# A nanobody against the sheet and loops of a flagellar FlbD family protein

The surface covered by the binder was a patch of β-strands and adjoining loops on a flagellar FlbD family protein from Actinomycetota, where exposed valines lay among basic and acidic side chains. No binder described here was made or assayed; all structures and binding effects are predictions.

Target sequence: MITVTRRNGTTFALNPDLIERVEATPDTVVTLVSGTKYVVAESVDDIVAKVCHFRAAVLTASTSPHAAPAPPVRLHSISTTTER

Starting nanobody: QVQLVESGGGLVQAGGSLRLSCAASRSDIRIFLMGWYRQAPGKQRELVADIYEGGETDYADSVKGRFTIARDNAKNTAYLQMNSLKPEDTAVYYCNAYLDEYPTEALWGQGTQVTVSS

Co-folded model of the target and the binder:
């Protein structure tokens, strides 16, 4: 989820996977794949940065040391040349 | 070629009520967002209220509980009911609308004066 800001200054969480496009000239309009539209206070660049930061945060959490201990890793080499 | 026609402004005593109307000149278009901004002399234009086609509403904190926005989608018309008016509500009120087909090109009305006397 990313946080976006309504024109009155209040916020809501938006699922970035539902975003079809973001446009600004001059107001920023977020169009969802459903056709629903929102006018938001963030710039296009701000929305792009928020989606990028969300994706990076997901990746960081997937490598967190608090994850349940994995079995000892036995990867001496990864040879997947036969997948083809 | 879509115009917004505002009506309902005027002079009112503090504690009084006014109802603003904003009608699009065409009803065969889809407007996903309608709302009002206001601008008092020497101040920046500020959002008052807006309403999405689906009925979701947003209000500025300064008017919450006193103003109510509504819309008639069949007429492409928005209404702002302003109750418990205060002298600080004195401003030019501007209707705006966002067309679904051209969502980044907001339309603006000419503005209507609201004056609240103490």
């Amino acid at each position: 989820m990313i946080t976006v800001t309504r024109r009155n200054g209040t916020t809501f969480a938006l699922n970035p996977d539902l975003i079809e496009r973001v446009e600004a000239t001059p107001d920023t309009v977020v169009t969802l794949v459903s056709g629903t539209k929102y006018v938001v206070a963030e710039s296009v660049d701000d929305i792009v940065a928020k989606v990028c930061h969300f994706r990076a945060a997901v990746l960081t959490a997937s490598t967190s040391p608090h994850a349940a201990p994995a079995p000892p890793v036995r990867l001496h080499s990864i040879s997947t040349t036969t997948e083809r | 070629q879509v115009q917004l026609v505002e009506s309902g402004g005027g002079l009112v005593q503090a504690g009084g009520s006014l109802r603003l109307s904003c009608a699009a000149s065409r009803s065969d278009i889809r407007i996903f967002l309608m709302g009002w901004y206001r601008q008092a002399p020497g101040k920046q234009r500020e959002l008052v209220a807006d309403i999405y086609e689906g009925g979701e509403t947003d209000y500025a904190d300064s008017v919450k509980g006193r103003f109510t926005i509504a819309r008639d989608n069949a007429k492409n018309t928005a209404y702002l009911q302003m109750n418990s008016l205060k002298p600080e509500d004195t401003a030019v009120y501007y209707c705006n609308a966002y067309l679904d087909e051209y969502p980044t090109e907001a339309l603006w009305g000419q503005g209507t004066q609201v004056t609240v006397s103490s």

Residues are numbered sequentially along each chain, without an antibody numbering scheme. Each design was compared with the parent sequence, meaning the best found up to that point, which alone was carried forward.

## The hydrophobic patch and its basic rim

The Y52D/Y98F variant was built from the starting sequence and was predicted to be the weaker binder. In the parent, Tyr52 of CDR2 lay against target Tyr38 and hydrogen-bonded to the Val39 backbone, while Tyr98 of CDR3 covered Asp27 and Val39 and hydrogen-bonded to Arg7 and Asp27. The variant could not be placed reliably on the target, and the effects of the substitutions could not be separated.

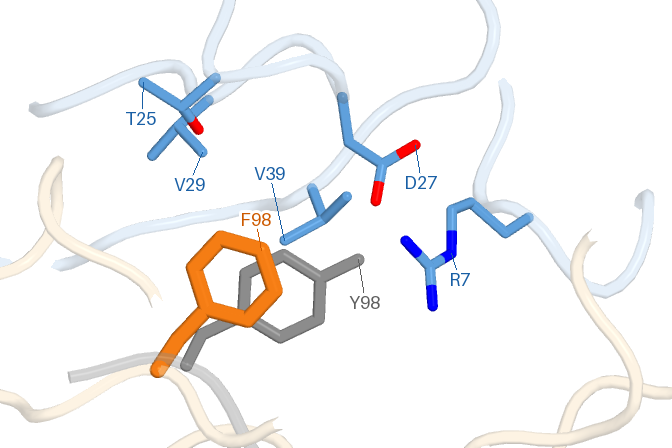
Y98F near target Arg7, Asp27 and Val39, with the old side chain gray, the new one orange and target residues blue. Dashes in these pictures mark polar contacts in a single prediction; the text goes by what most predictions agree on, which may be fewer bonds.

With F32S and Y98W, predicted binding deteriorated sharply. Binder Phe32, in CDR1, had rested on target Val29, Lys37 and Val39. Serine offered little to cover these, and tryptophan may have crowded position 98, although no dependable model emerged to confirm either explanation.

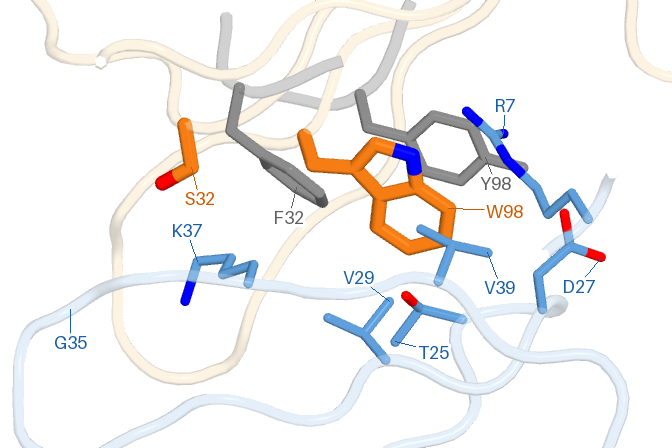
Y98W and F32S beside target Asp27, Val29, Lys37 and Val39.

Computed affinity was greatly diminished by F32L with D50N. Leucine kept position 32 hydrophobic, but asparagine removed the charge with which binder Asp50, in CDR2, had formed a salt bridge to target Arg7. The binding geometry became uncertain, and either change could have been responsible.

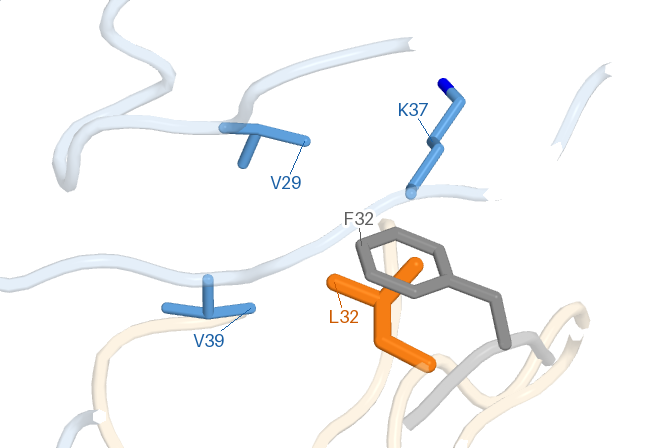
F32L beside target Val29, Lys37 and Val39.

Carrying F32I alone, the binder was predicted to bind worse than the parent, again without a settled position. Hydrophobicity therefore seemed insufficient here: a flat ring probably spanned the target's valines and the aliphatic stem of Lys37 better than a branched chain could.

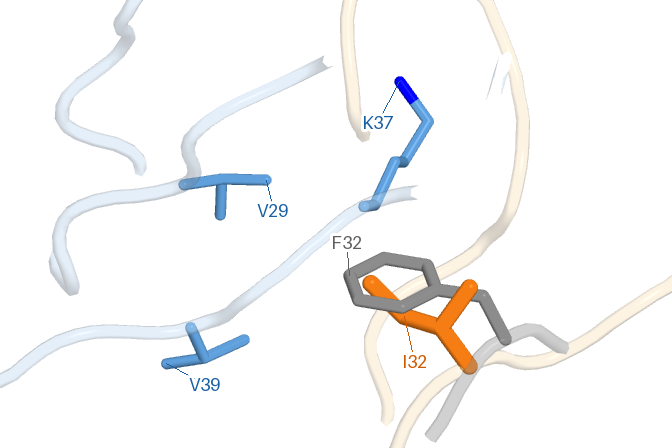
F32I beside target Val29, Lys37 and Val39.

The Y52F variant proved by far the weaker binder in prediction, and yielded no trustworthy complex. Only a hydroxyl had been removed, which suggested that the hydrogen bond from binder Tyr52 to the target's Val39 backbone was an important anchor.

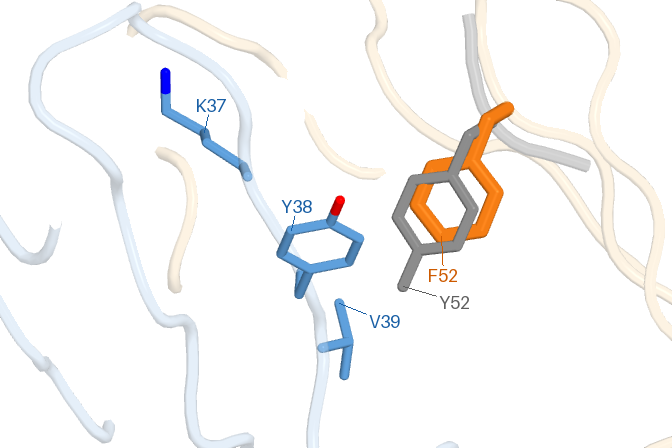
Y52F beside target Lys37, Tyr38 and Val39.

With Y59H and Y98Q, modelled binding declined and the interface was left undefined. Binder Tyr59, in CDR2, had bonded to target Asn8 through its backbone, which histidine could in principle also do. Loss of the ring over Asp27 and Val39 was thus a plausible, though untested, cause.

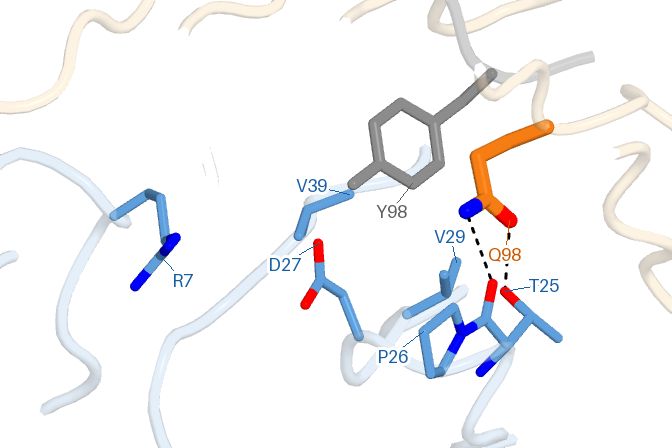
Y98Q near target Arg7, Asp27, Val29 and Val39.

Predicted affinity fell steeply with F32L and D58N. Binder Asp58, in CDR2, had lain against target Arg6 and Asn8 and formed a salt bridge with the arginine. This design, which had no reliable placement, gave up both that charge and the Phe32 ring, so the importance of Asp58 itself remained open.

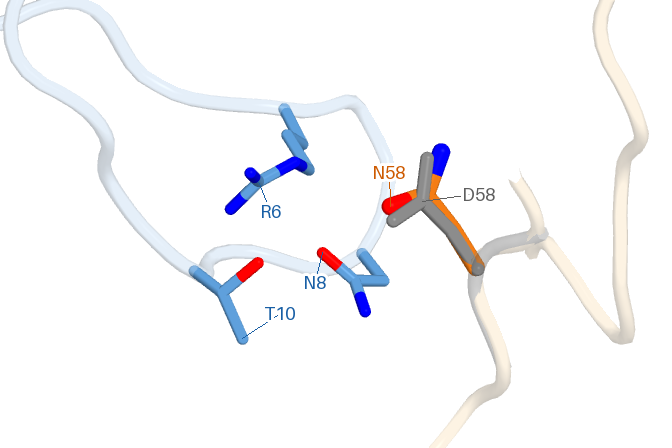
D58N, laid onto the earlier design's pose, near target Arg6, Asn8 and Thr10.

## CDR3 and the loop around target Asp27

Carrying L99I and A106E, both in CDR3, the binder was predicted to bind better, and this design became the parent sequence. Position 99 made no persistent target contact before or after. Ala106 had only grazed target Asp27, whereas Glu106 reached Pro26, despite bringing like charges together.

Elsewhere in the binder, Asp100 settled against target Lys37, Tyr102 met Arg21, and the Thr104 backbone bonded to Glu23. Binder Tyr37 lost its hydrogen bond to Arg7, and Pro103 left Lys37. The gain may have reflected a reseating of CDR3, but could not be assigned to either substitution.

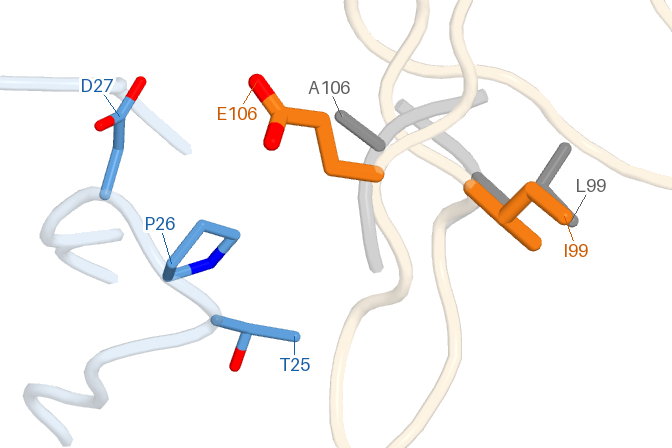
A106E and L99I, with target Thr25, Pro26 and Asp27.

The Y98G/T104S variant was built from this new parent and was computed to be the weaker binder. Glycine abandoned the contacts of Tyr98 with target Asp27, Val29 and Val39. Ser104 kept the threonine's backbone bond to Glu23 and contact with Val29, and added hydrogen bonds to Glu23 and Lys37, but released Thr25. Binder Glu106 also left Pro26. The new polar contacts apparently did not offset these losses.

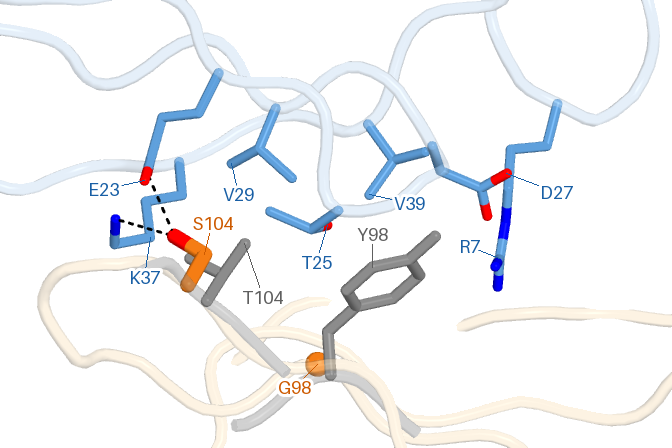
T104S and Y98G among target Glu23, Thr25, Asp27, Val29 and Val39.

With Y59L and Y102K, predicted binding worsened. Leu59 preserved the backbone bond to target Asn8, but Lys102 lost the tyrosine's contact with Arg21, perhaps through charge repulsion. Binder Tyr37 regained its bond to Arg7, while Leu33 lost touch with that arginine and Thr104 lost its backbone bond to Glu23. Position 102 was the likelier cause, though it was not varied alone.

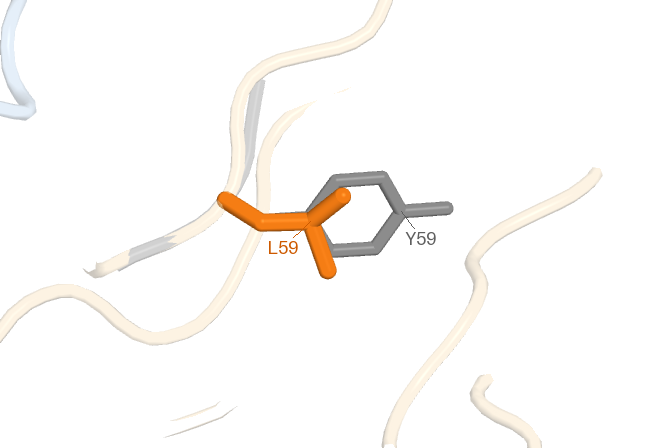
Y59L, with no target residue close enough to be drawn.

Modelled affinity improved with Y98F alone, which was carried forward. Phenylalanine gave up the hydrogen bond to target Asp27 but still covered Asp27, Val29 and Val39, suggesting that the ring mattered more than the hydroxyl. Binder Glu106 shifted from Pro26 to bond with Thr25, and Tyr37 bonded to Arg7 as Leu33 withdrew from it. The result also pointed to Y52D as the liability in the first design, although the parent had since changed.

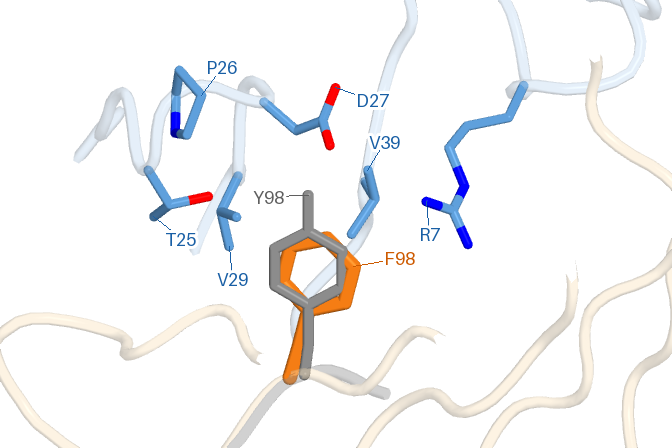
Y98F beside target Asp27, Val29 and Val39.

Carrying I29V in CDR1 and G54D in CDR2, the binder was expected to bind better still, and it became the parent sequence. Neither position engaged the target consistently, before or after. Binder Glu56 gained packing against target Arg6, but the contacts did not otherwise explain the improvement.

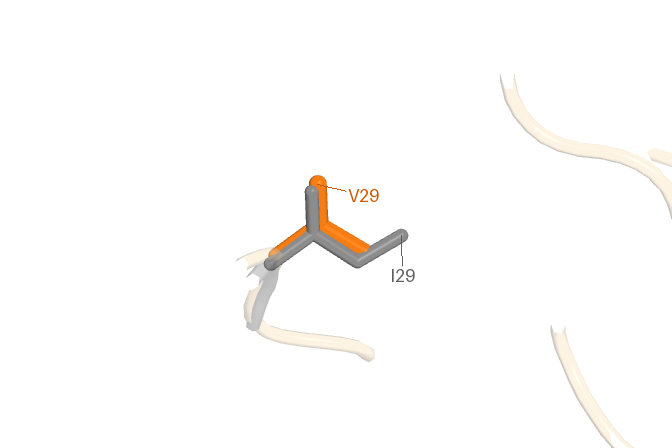
I29V, with no target residue near enough to appear.

The P103R/E106Q variant, altered in CDR3, was predicted to be the weaker binder. Pro103 had only brushed target Glu23, and arginine found no lasting partner. Gln106 removed the like-charge pairing with Asp27 and hydrogen-bonded to it and to the Thr25 backbone. Binder Arg30 gained a bond to the Gly35 backbone and Phe98 reached Arg7, but Glu56 and Asp58 no longer packed against Arg6, nor Tyr102 against Arg21. Losing the rigid proline may have outweighed any electrostatic relief.

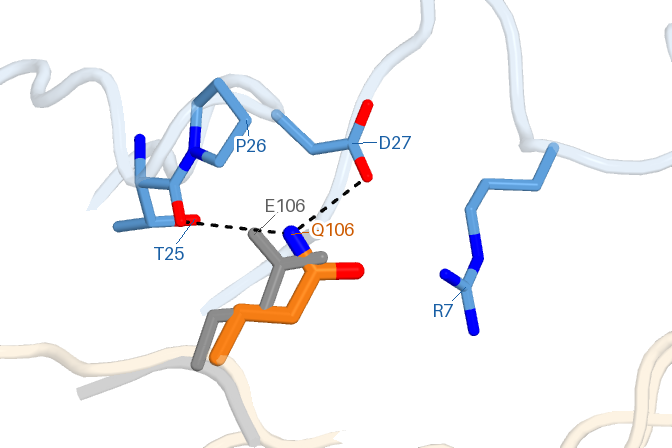
E106Q beside target Thr25, Pro26 and Asp27.

## The strand from Lys37 to Val39 and the neighbouring arginines

With Y52R, computed binding deteriorated severely. Arginine bonded to the backbone of target Lys37, in place of the tyrosine's contacts with Tyr38 and Val39. Binder Asp58 gained a hydrogen bond to Asn8, but Phe32 lost Val29, and Glu56 lost both its packing and its salt bridge with Arg6. A flexible cation appeared to be a poor replacement for the ring on this basic side of the site.

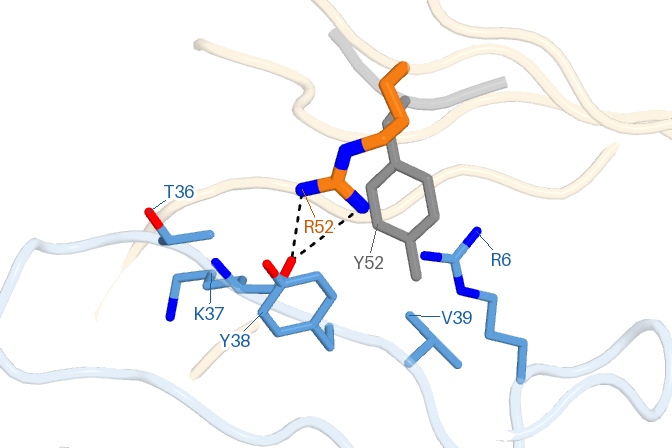
Y52R near target Arg6, Lys37, Tyr38 and Val39.

Predicted affinity was much reduced by F32Y with Y102R, and no credible complex was obtained. The first added a hydroxyl to the ring covering target Val29, Lys37 and Val39; the second replaced the ring lying on Arg21 and Glu23 with a cation. Either a buried hydroxyl or repulsion from Arg21 might have been at fault.

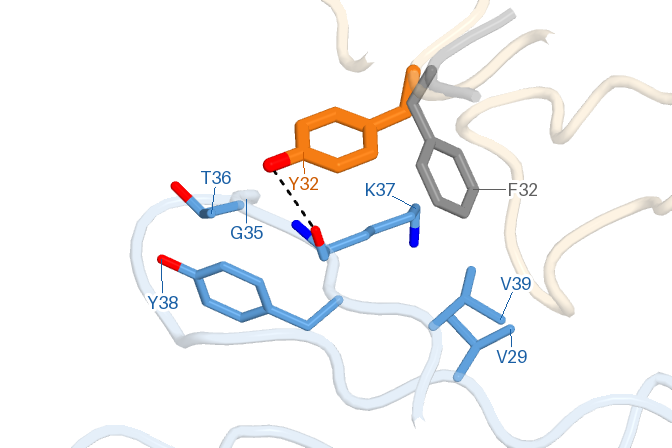
F32Y beside target Val29, Lys37 and Val39.

Carrying L33W, the binder was predicted to bind far worse, with no well-defined orientation. Leu33, in CDR1, had sat against target Val39, and the space there was probably too small for an indole.

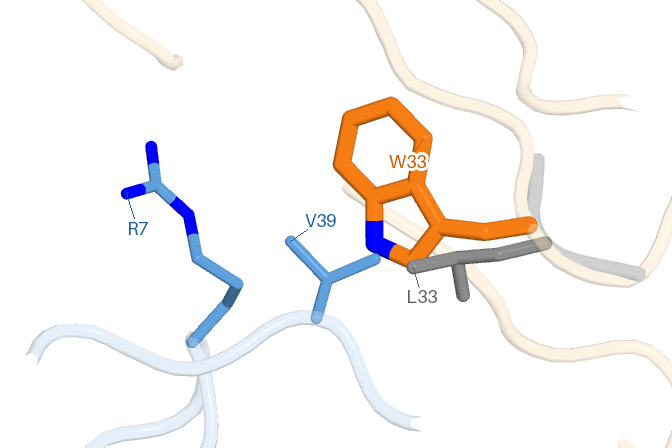
L33W near target Arg7 and Val39.

The L33S/F98S variant was also much the weaker binder by prediction, and could not be positioned with confidence. Both original side chains had touched target Val39, with Phe98 extending over Asp27 and Val29. Small polar replacements presumably left this hydrophobic centre poorly covered.

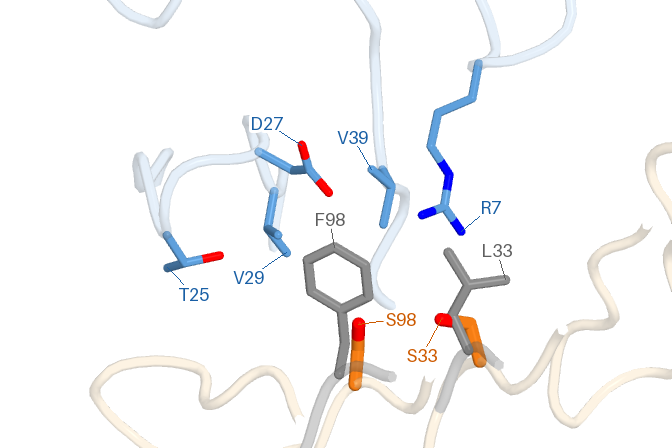
F98S and L33S near target Asp27, Val29 and Val39.

With Y52D and E56Q, both in CDR2, modelled binding dropped sharply. Neither new residue maintained a target contact, so the hold on Tyr38 and Val39 disappeared along with the Glu56 salt bridge to Arg6. Binder Asp58 gained a bond to Asn8 but lost its packing against Arg6, while Phe32 left Val29 and the Tyr59 backbone released Asn8. The disruption thus seemed to spread beyond the substituted positions.

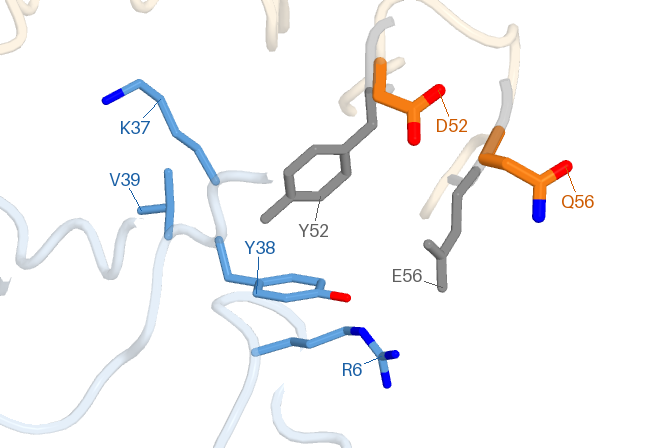
Y52D and E56Q near target Arg6, Tyr38 and Val39.

Computed affinity was greatly diminished by Y52W with N96W, and the binding mode was unresolved. Tryptophan lacked the hydroxyl that Tyr52 presumably offered the target's Val39 backbone, and at CDR3 position 96 it replaced an asparagine hydrogen-bonded to Arg7. Either bulky ring could also have caused crowding.

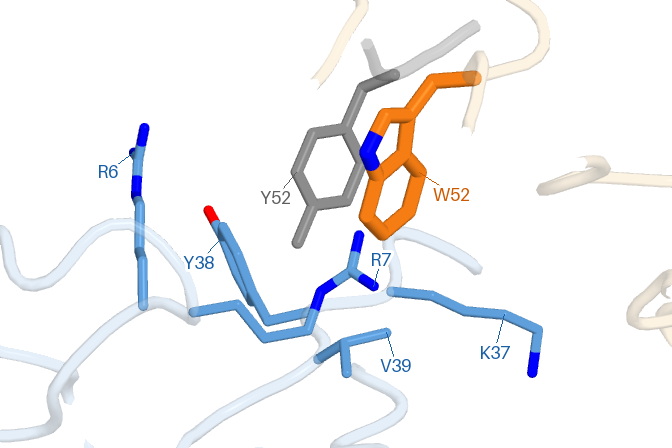
Y52W beside target Lys37, Tyr38 and Val39.

## The interface as a whole

The best design carried I29V, G54D, Y98F, L99I and A106E. It was predicted to bind far better than the starting nanobody, through a confidently modelled interface.

Final sequence: QVQLVESGGGLVQAGGSLRLSCAASRSDVRIFLMGWYRQAPGKQRELVADIYEDGETDYADSVKGRFTIARDNAKNTAYLQMNSLKPEDTAVYYCNAFIDEYPTEELWGQGTQVTVSS

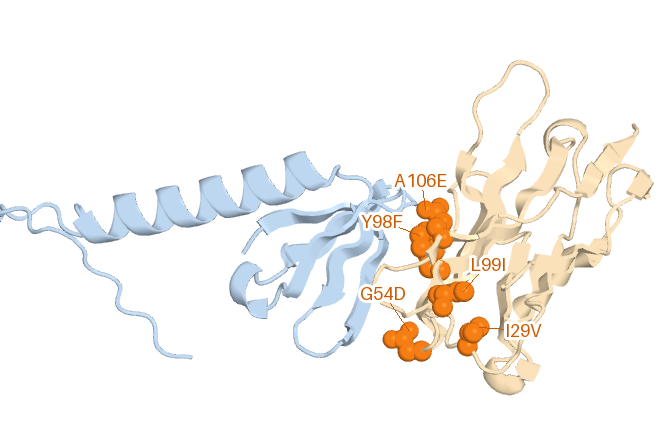
The final complex, with the target pale blue, the binder pale orange and side chains that differ from the start as orange spheres.

The predictions favored hydrophobic cover for target Val29, Val39 and the stem of Lys37, supplied by phenylalanines at binder positions 32 and 98 and leucine at 33. They also favored tyrosine at 52, packed against target Tyr38 and bonded to the Val39 backbone; every design that replaced it fared worse.

Around this centre, the favored binder met the target's basic residues with acids: Asp50 for Arg7, Glu56 and Asp58 for Arg6, and Asp100 for Lys37. Asn96 bonded to Arg7, Tyr102 lay on Arg21 and Glu23, and Thr104 and Glu106 engaged the stretch from Glu23 to Asp27. Support for these peripheral choices was less direct, coming only from modelled contacts and paired substitutions.

The changes to avoid, on these predictions, were losing the ring at 32 or 98, removing the hydroxyl at 52 and placing tryptophan at 33. Neutralizing the acids facing Arg6 and Arg7, or adding positive charge at 52, 102 or 103, likewise accompanied weaker predicted binding.